# Nanobody substitutions against GD24071

The target is GD24071, a protein from the fly group Cyclorrhapha, and the sequence used may be just one domain of it.

Target sequence: MQNASQNYFQRLKRRMTRLFVTTRWDDTIKRLMGTIERLGGYTCKFGDDGVVTVSTVDRNKLRLVFKAHIIEMDGKILVDCRLSKGCGLEFKRRFIKIKNALEDIVLKGPTTWPIAIATNSVP

The binder is a nanobody, starting from: QVQLVESGGGLVQPGGSLRLSCAASGFTLDRYSMGWFRQDPGKEREFVAALLSVIDYRAYADSVKGRFTISRDNAKNTLYLQMNNPKPEDTAVYYCARPRHSGFSKKLERFAYWGQGTQVTVSS

The two are predicted to dock like this:
């Protein structure tokens, strides 16, 4: 019971902040950064490590930082967002707005992409 | 099928300028992160500059920041390295490079396609 409930919540958490997309890697970077800029209130930077770092101030005036990793695997592109600093609930609310704004490029439902990448979501 | 051909190398005096070109064929240059590397005899190639065209992101080695500029001309499918105020330490064979896969990196091992190189010599 508890093990199954904990695994279910862990899977939901990973799915909620991870997106499979239909666009190529470079187009995904451009679309993600452009979308975040249009939403406003963010500092959005691409770095030498190939990671997009997104910063803002949450409703409680606290710094919120998360990082998006865009990974090419088996012909598909994964956008994996991870909280770096700040409140987890505020991060999830911001992620939902970003995901909704990217809805036209998000793959719906299961793909051929293997479950094995779930190990990359463990900090 | 993928080819990169560098040109524009030569002898330059300190404080002068030189522009290197890299003609690309077999792929569209703006779809990949492109890099310039250089190599002294007996040493490994070292990173000089990289460009990710879709977001106009440019990265430079600390030793060339403010002096070198990477750019491209998509109509000619050509990458450039503008070398201003070169120093004797910039003397090397310069290589244009493309990674095998999508992604951005400054690391030598991520690049799979290379040109033949063009010699730049900065007189002392």

The site spans the target's helical residues Trp25, Asp26, Asp27, Ile29, Lys30 and Met33, strand residues Phe46, Gly47, Gly50 and Glu72, and loop residues Arg24, Asp48 and Asp49. Numbering runs sequentially along each chain, without an antibody scheme.

All structures and outcomes here are computed estimates, and none is measured. Each variant makes one substitution in the binder and is compared with the running best, initially the starting design.

## 1. Lys106 in CDR3

What happens to affinity when lysine 106 changes to threonine?

Prediction: Affinity falls sharply. Lys106 rests against the target's Asp48 and forms a salt bridge with it. With short, neutral threonine, no reliable complex emerges, suggesting that this charge pair matters.

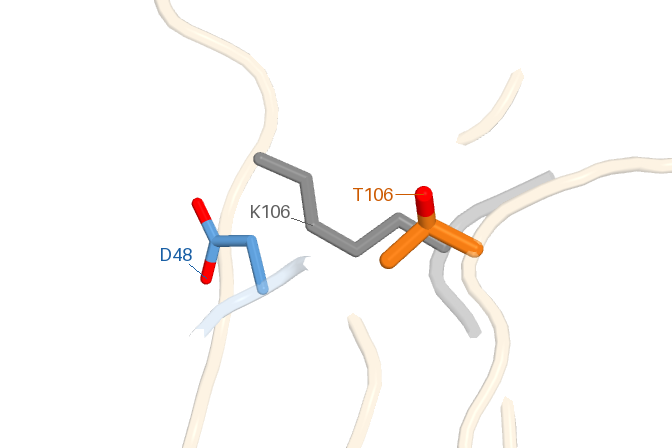
Lysine 106 to threonine beside the target's Asp48, with the old side chain gray, the new one orange and target residues blue. Dashes in these pictures mark polar contacts in a single prediction; the text goes by what most predictions agree on, which may be fewer bonds.

## 2. Ser105 in CDR3

Does serine 105 to histidine favour or disfavour binding?

Prediction: It strongly disfavours binding. Ser105 has no lasting target contact, so lost contacts cannot explain why the pose becomes uncertain. The ring may crowd the loop.

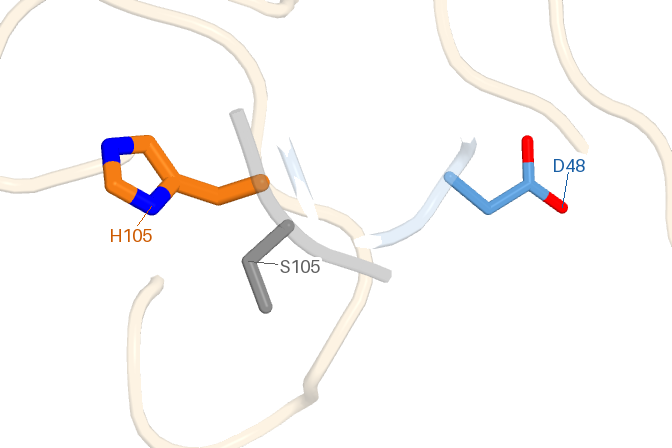
Serine 105 to histidine near the target's Asp48, in the earlier design's pose.

## 3. Ala59 in CDR2

Does alanine 59 to valine push affinity up or down?

Prediction: Far down. Ala59 only grazes the target's Asp48, yet the valine variant has no dependable placement. There may be little room for a larger side chain.

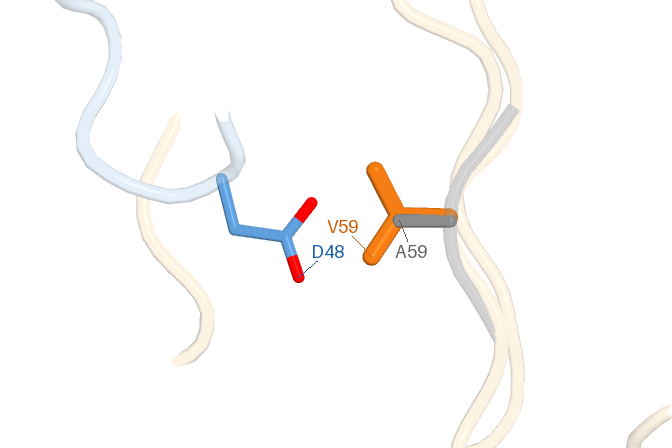
Alanine 59 to valine near the target's Asp48, in the earlier design's pose.

## 4. Leu52 in CDR2

Would leucine 52 to isoleucine compromise the binder's hold?

Prediction: Yes, probably severely. Leu52 nestles against the target's Trp25 and Phe46. Isoleucine is similarly hydrophobic but branches nearer the backbone, and it yields no convincing complex, so shape seems important.

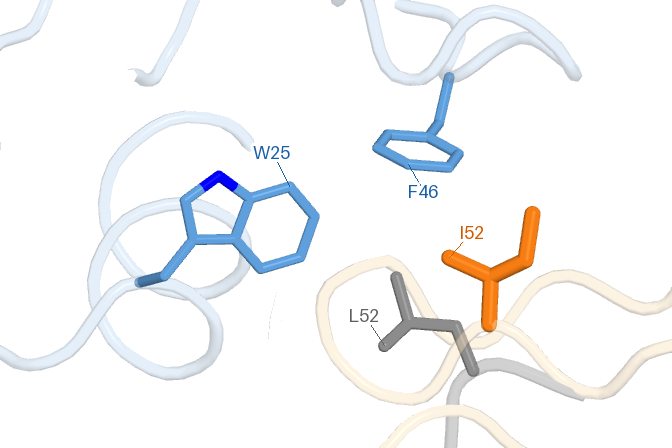
Leucine 52 to isoleucine beside the target's Trp25 and Phe46, in the earlier design's pose.

## 5. Arg31 in CDR1

Would you keep or drop the arginine 31 to asparagine variant?

Prediction: Drop it; binding suffers badly. Arg31 forms salt bridges with the target's Asp26 and Asp27 while lying against the like-charged Arg24. Neutral asparagine leaves the pose unresolved, so the attraction probably outweighs that repulsion.

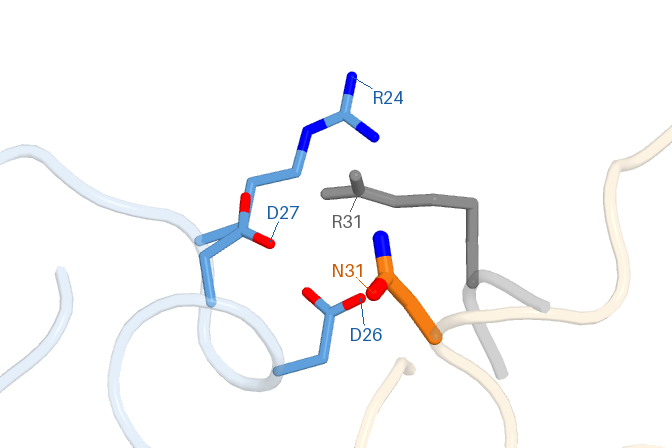
Arginine 31 to asparagine near the target's Arg24, Asp26 and Asp27, in the earlier design's pose.

## 6. Ser105 in CDR3

How does affinity respond to serine 105 to glycine?

Prediction: Affinity rises, and this variant becomes the running best. Gly105 brushes the target's Asp48, where serine has no steady contact, but that hardly explains the gain. Given the histidine result, the loop may prefer minimal bulk or extra backbone freedom.

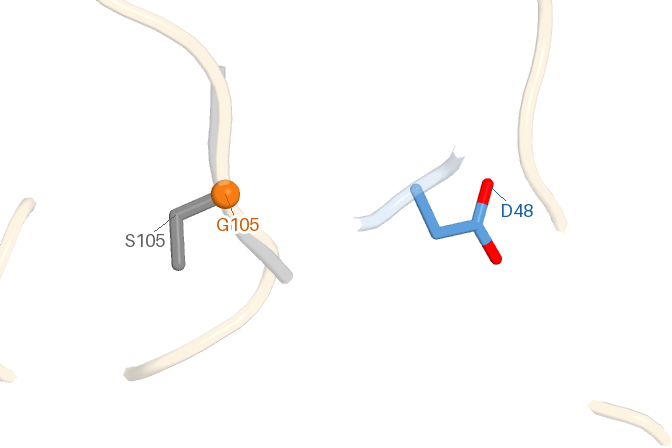
Serine 105 to glycine beside the target's Asp48.

## 7. Leu52 in CDR2

Is binding favoured or disfavoured by leucine 52 to phenylalanine?

Prediction: It is heavily disfavoured. A ring might stack with the target's Trp25 and Phe46, which leucine touches, but no trustworthy pose results. As with isoleucine, hydrophobicity alone appears insufficient.

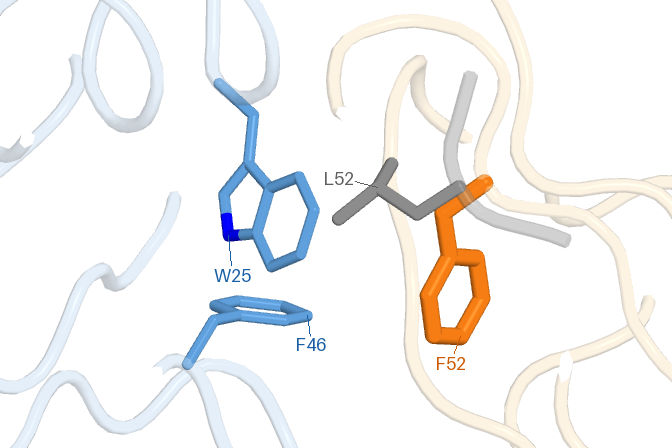
Leucine 52 to phenylalanine beside the target's Trp25 and Phe46.

## 8. Phe104 in CDR3

Which way does phenylalanine 104 to leucine move affinity?

Prediction: Steeply down. Phe104 lies against the target's Phe46 and Asp48, whereas the leucine variant cannot be placed with confidence. This spot probably needs a broad, flat ring.

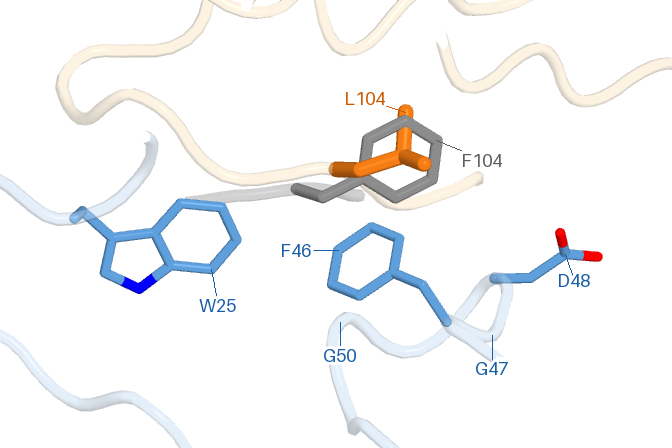
Phenylalanine 104 to leucine near the target's Trp25, Phe46 and Asp48.

## 9. Ile55 in CDR2

Is isoleucine 55 to glutamate likely to loosen the binder's hold?

Prediction: Yes, greatly. Ile55 sits among the target's Ile29, Lys30, Met33 and Phe46. Glutamate leaves the complex in doubt, presumably because burying a charge in this largely nonpolar patch costs more than pairing with Lys30 could return.

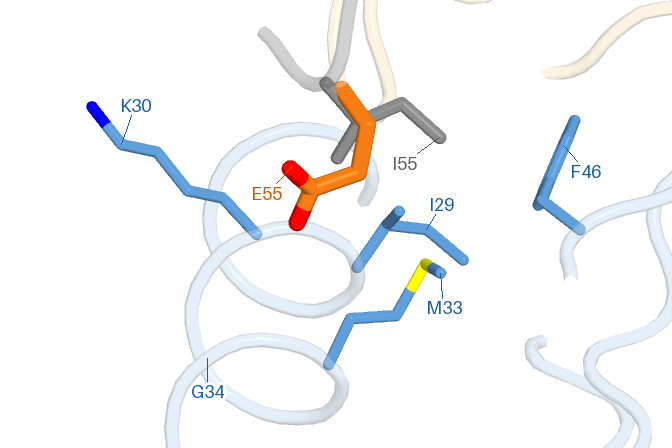
Isoleucine 55 to glutamate near the target's Ile29, Lys30, Met33 and Phe46, in the earlier design's pose.

## 10. Arg31 in CDR1

Is arginine 31 to tyrosine worth keeping?

Prediction: No; binding is much weaker, with no settled pose. Tyrosine is large but, like asparagine, cannot replace the salt bridges to the target's Asp26 and Asp27. Charge looks like the missing ingredient.

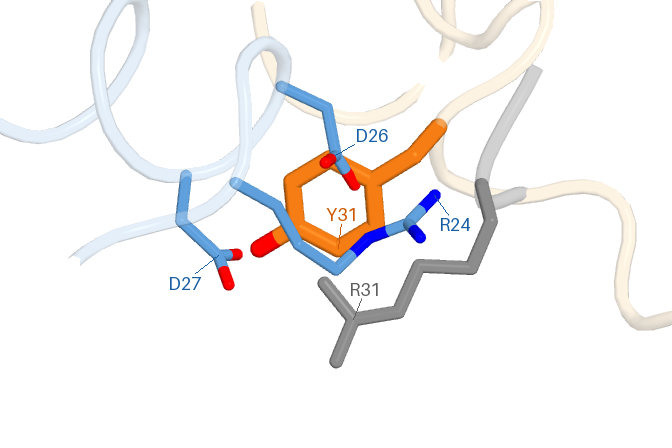
Arginine 31 to tyrosine near the target's Arg24, Asp26 and Asp27, in the earlier design's pose.

## 11. Tyr57 in CDR2

What does tyrosine 57 to aspartate do to affinity?

Prediction: Affinity drops sharply. Tyr57 covers the target's Phe46, Gly47 and Asp48 and hydrogen bonds to both the backbone and side chain of Asp48. Aspartate gives no credible complex, probably because it removes the ring and brings like charges together.

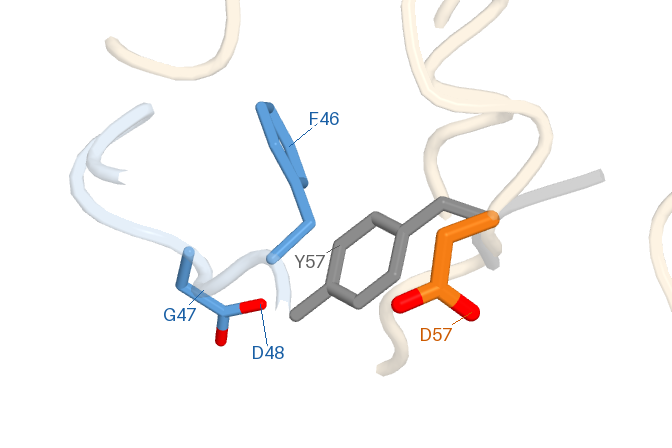
Tyrosine 57 to aspartate near the target's Phe46, Gly47 and Asp48, in the earlier design's pose.

## 12. Phe104 in CDR3

Does phenylalanine 104 to tryptophan help or hinder binding?

Prediction: It helps greatly, and Trp104 joins Gly105 in the running best. Phenylalanine touches the target's Phe46 and Asp48; tryptophan spans Trp25 and Phe46 and hydrogen bonds to the Asp48 backbone. The wider ring and its NH donor plausibly explain the gain, consistent with leucine's poor showing.

Elsewhere, the binder's Arg31 gains a backbone hydrogen bond with the target's Arg24. The binder's Ser102 moves against the target's Asp26, giving up its contact with Trp25 and its hydrogen bond to Glu72.

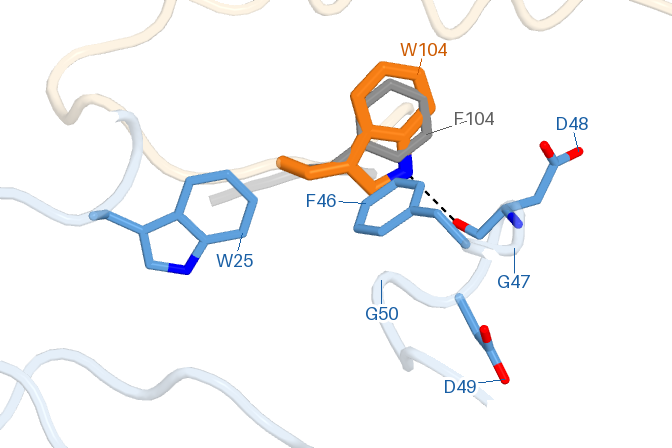
Phenylalanine 104 to tryptophan near the target's Trp25, Phe46 and Asp48.

## 13. Ser102 in CDR3

Would you expect serine 102 to arginine to raise or lower affinity?

Prediction: It lowers affinity considerably. Ser102 abuts the target's Asp26, yet offering that acid a positive partner leaves the pose uncertain. Arginine may be too bulky, or be repelled by the target's Arg24.

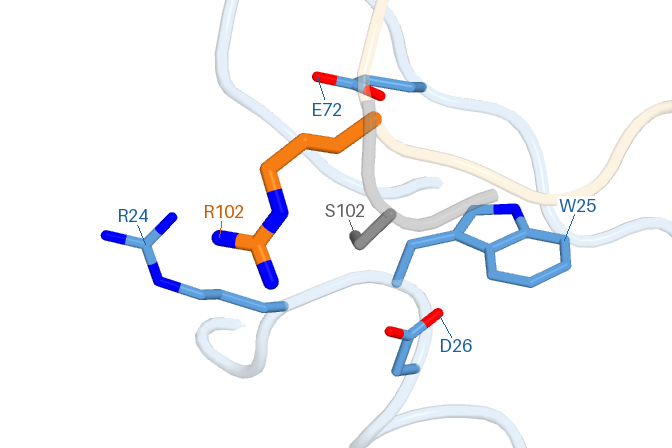
Serine 102 to arginine near the target's Arg24, Trp25, Asp26 and Glu72.

## 14. His101 in CDR3

Would histidine 101 to phenylalanine weaken the binder's grip?

Prediction: Yes, markedly. His101 just reaches the target's Glu72, while phenylalanine makes no consistent contact. The binder also loses Arg31's backbone hydrogen bond with the target's Arg24 and Ser102's contact with Asp26. Histidine may help position the loop.

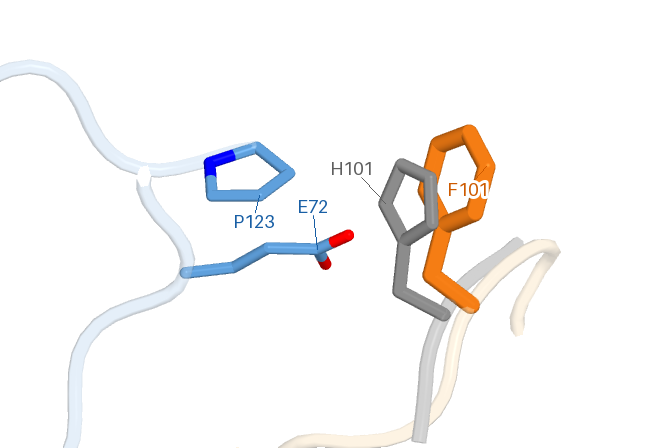
Histidine 101 to phenylalanine near the target's Glu72 and Pro123.

## 15. Ala59 in CDR2

Should the alanine 59 to tyrosine variant stay or go?

Prediction: It goes; binding suffers severely. Alanine's faint contact with the target's Asp48 gives way to an unreliable pose. Together with valine, this suggests a tight limit on size.

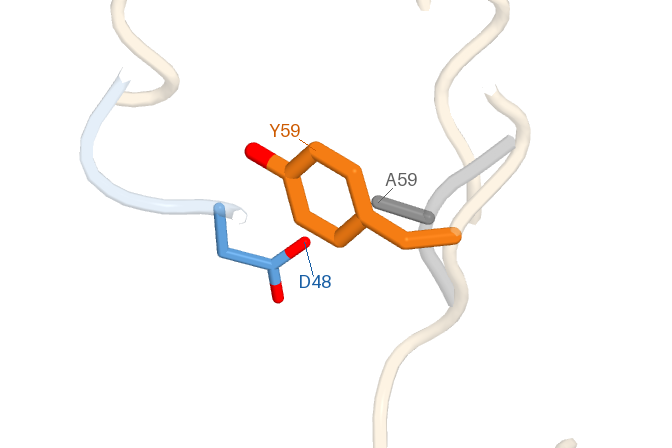
Alanine 59 to tyrosine near the target's Asp48, in the earlier design's pose.

## 16. Gly103 in CDR3

What happens to affinity with glycine 103 to methionine?

Prediction: Affinity holds roughly steady, and the running best keeps glycine. Gly103 skims the target's Trp25, and methionine leans more fully against it. The added contact brings no clear benefit, perhaps because ordering a flexible side chain has a cost.

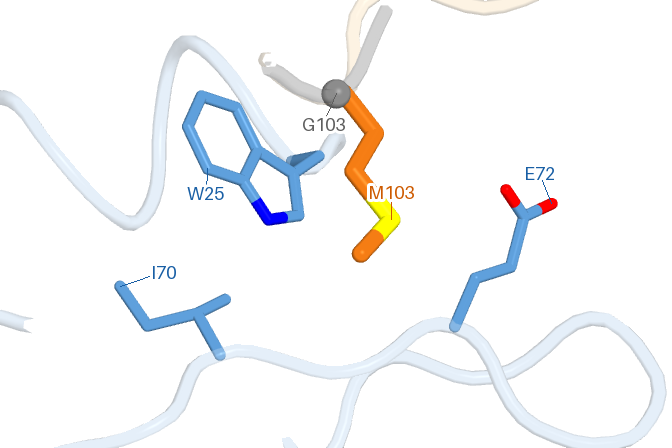
Glycine 103 to methionine near the target's Trp25, Ile70 and Glu72.

## What this target wants from a binder

The overall best combines serine 105 to glycine with phenylalanine 104 to tryptophan. It is predicted to bind far better than the starting design, with a confidently modelled interface.

Final sequence: QVQLVESGGGLVQPGGSLRLSCAASGFTLDRYSMGWFRQDPGKEREFVAALLSVIDYRAYADSVKGRFTISRDNAKNTLYLQMNNPKPEDTAVYYCARPRHSGWGKKLERFAYWGQGTQVTVSS

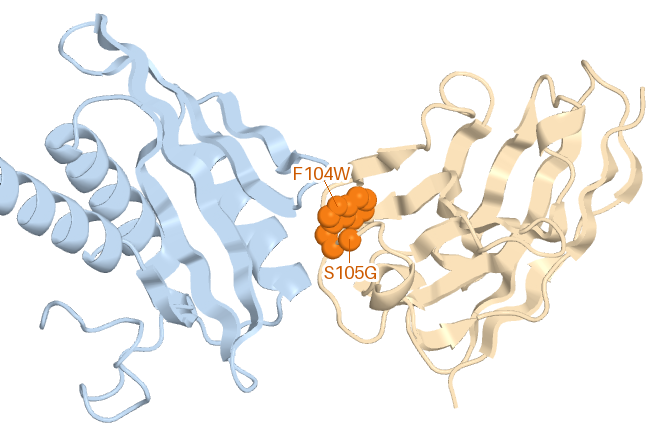
The final complex, with the target pale blue, the binder pale orange and the substituted side chains as orange spheres.

The predictions favour a hydrophobic centre, with binder Leu52 and Trp104 against the target's Trp25 and Phe46, and binder Ile55 against Ile29, Met33 and Phe46. The binder's Val54, left unvaried, adds contact with the target's Asp26 and Lys30. Binder Tyr57 and Trp104 both pair ring packing with hydrogen bonds to the target's Asp48. Long, positive side chains are preferred at binder position 31, facing Asp26 and Asp27, and at 106, facing Asp48.

The predictions also favour small residues at binder positions 59, 102 and 105, and histidine over phenylalanine at 101, while 103 tolerates methionine. They argue against neutralising 31 or 106, placing acids at 55 or 57, reshaping Leu52, or removing the ring at 104.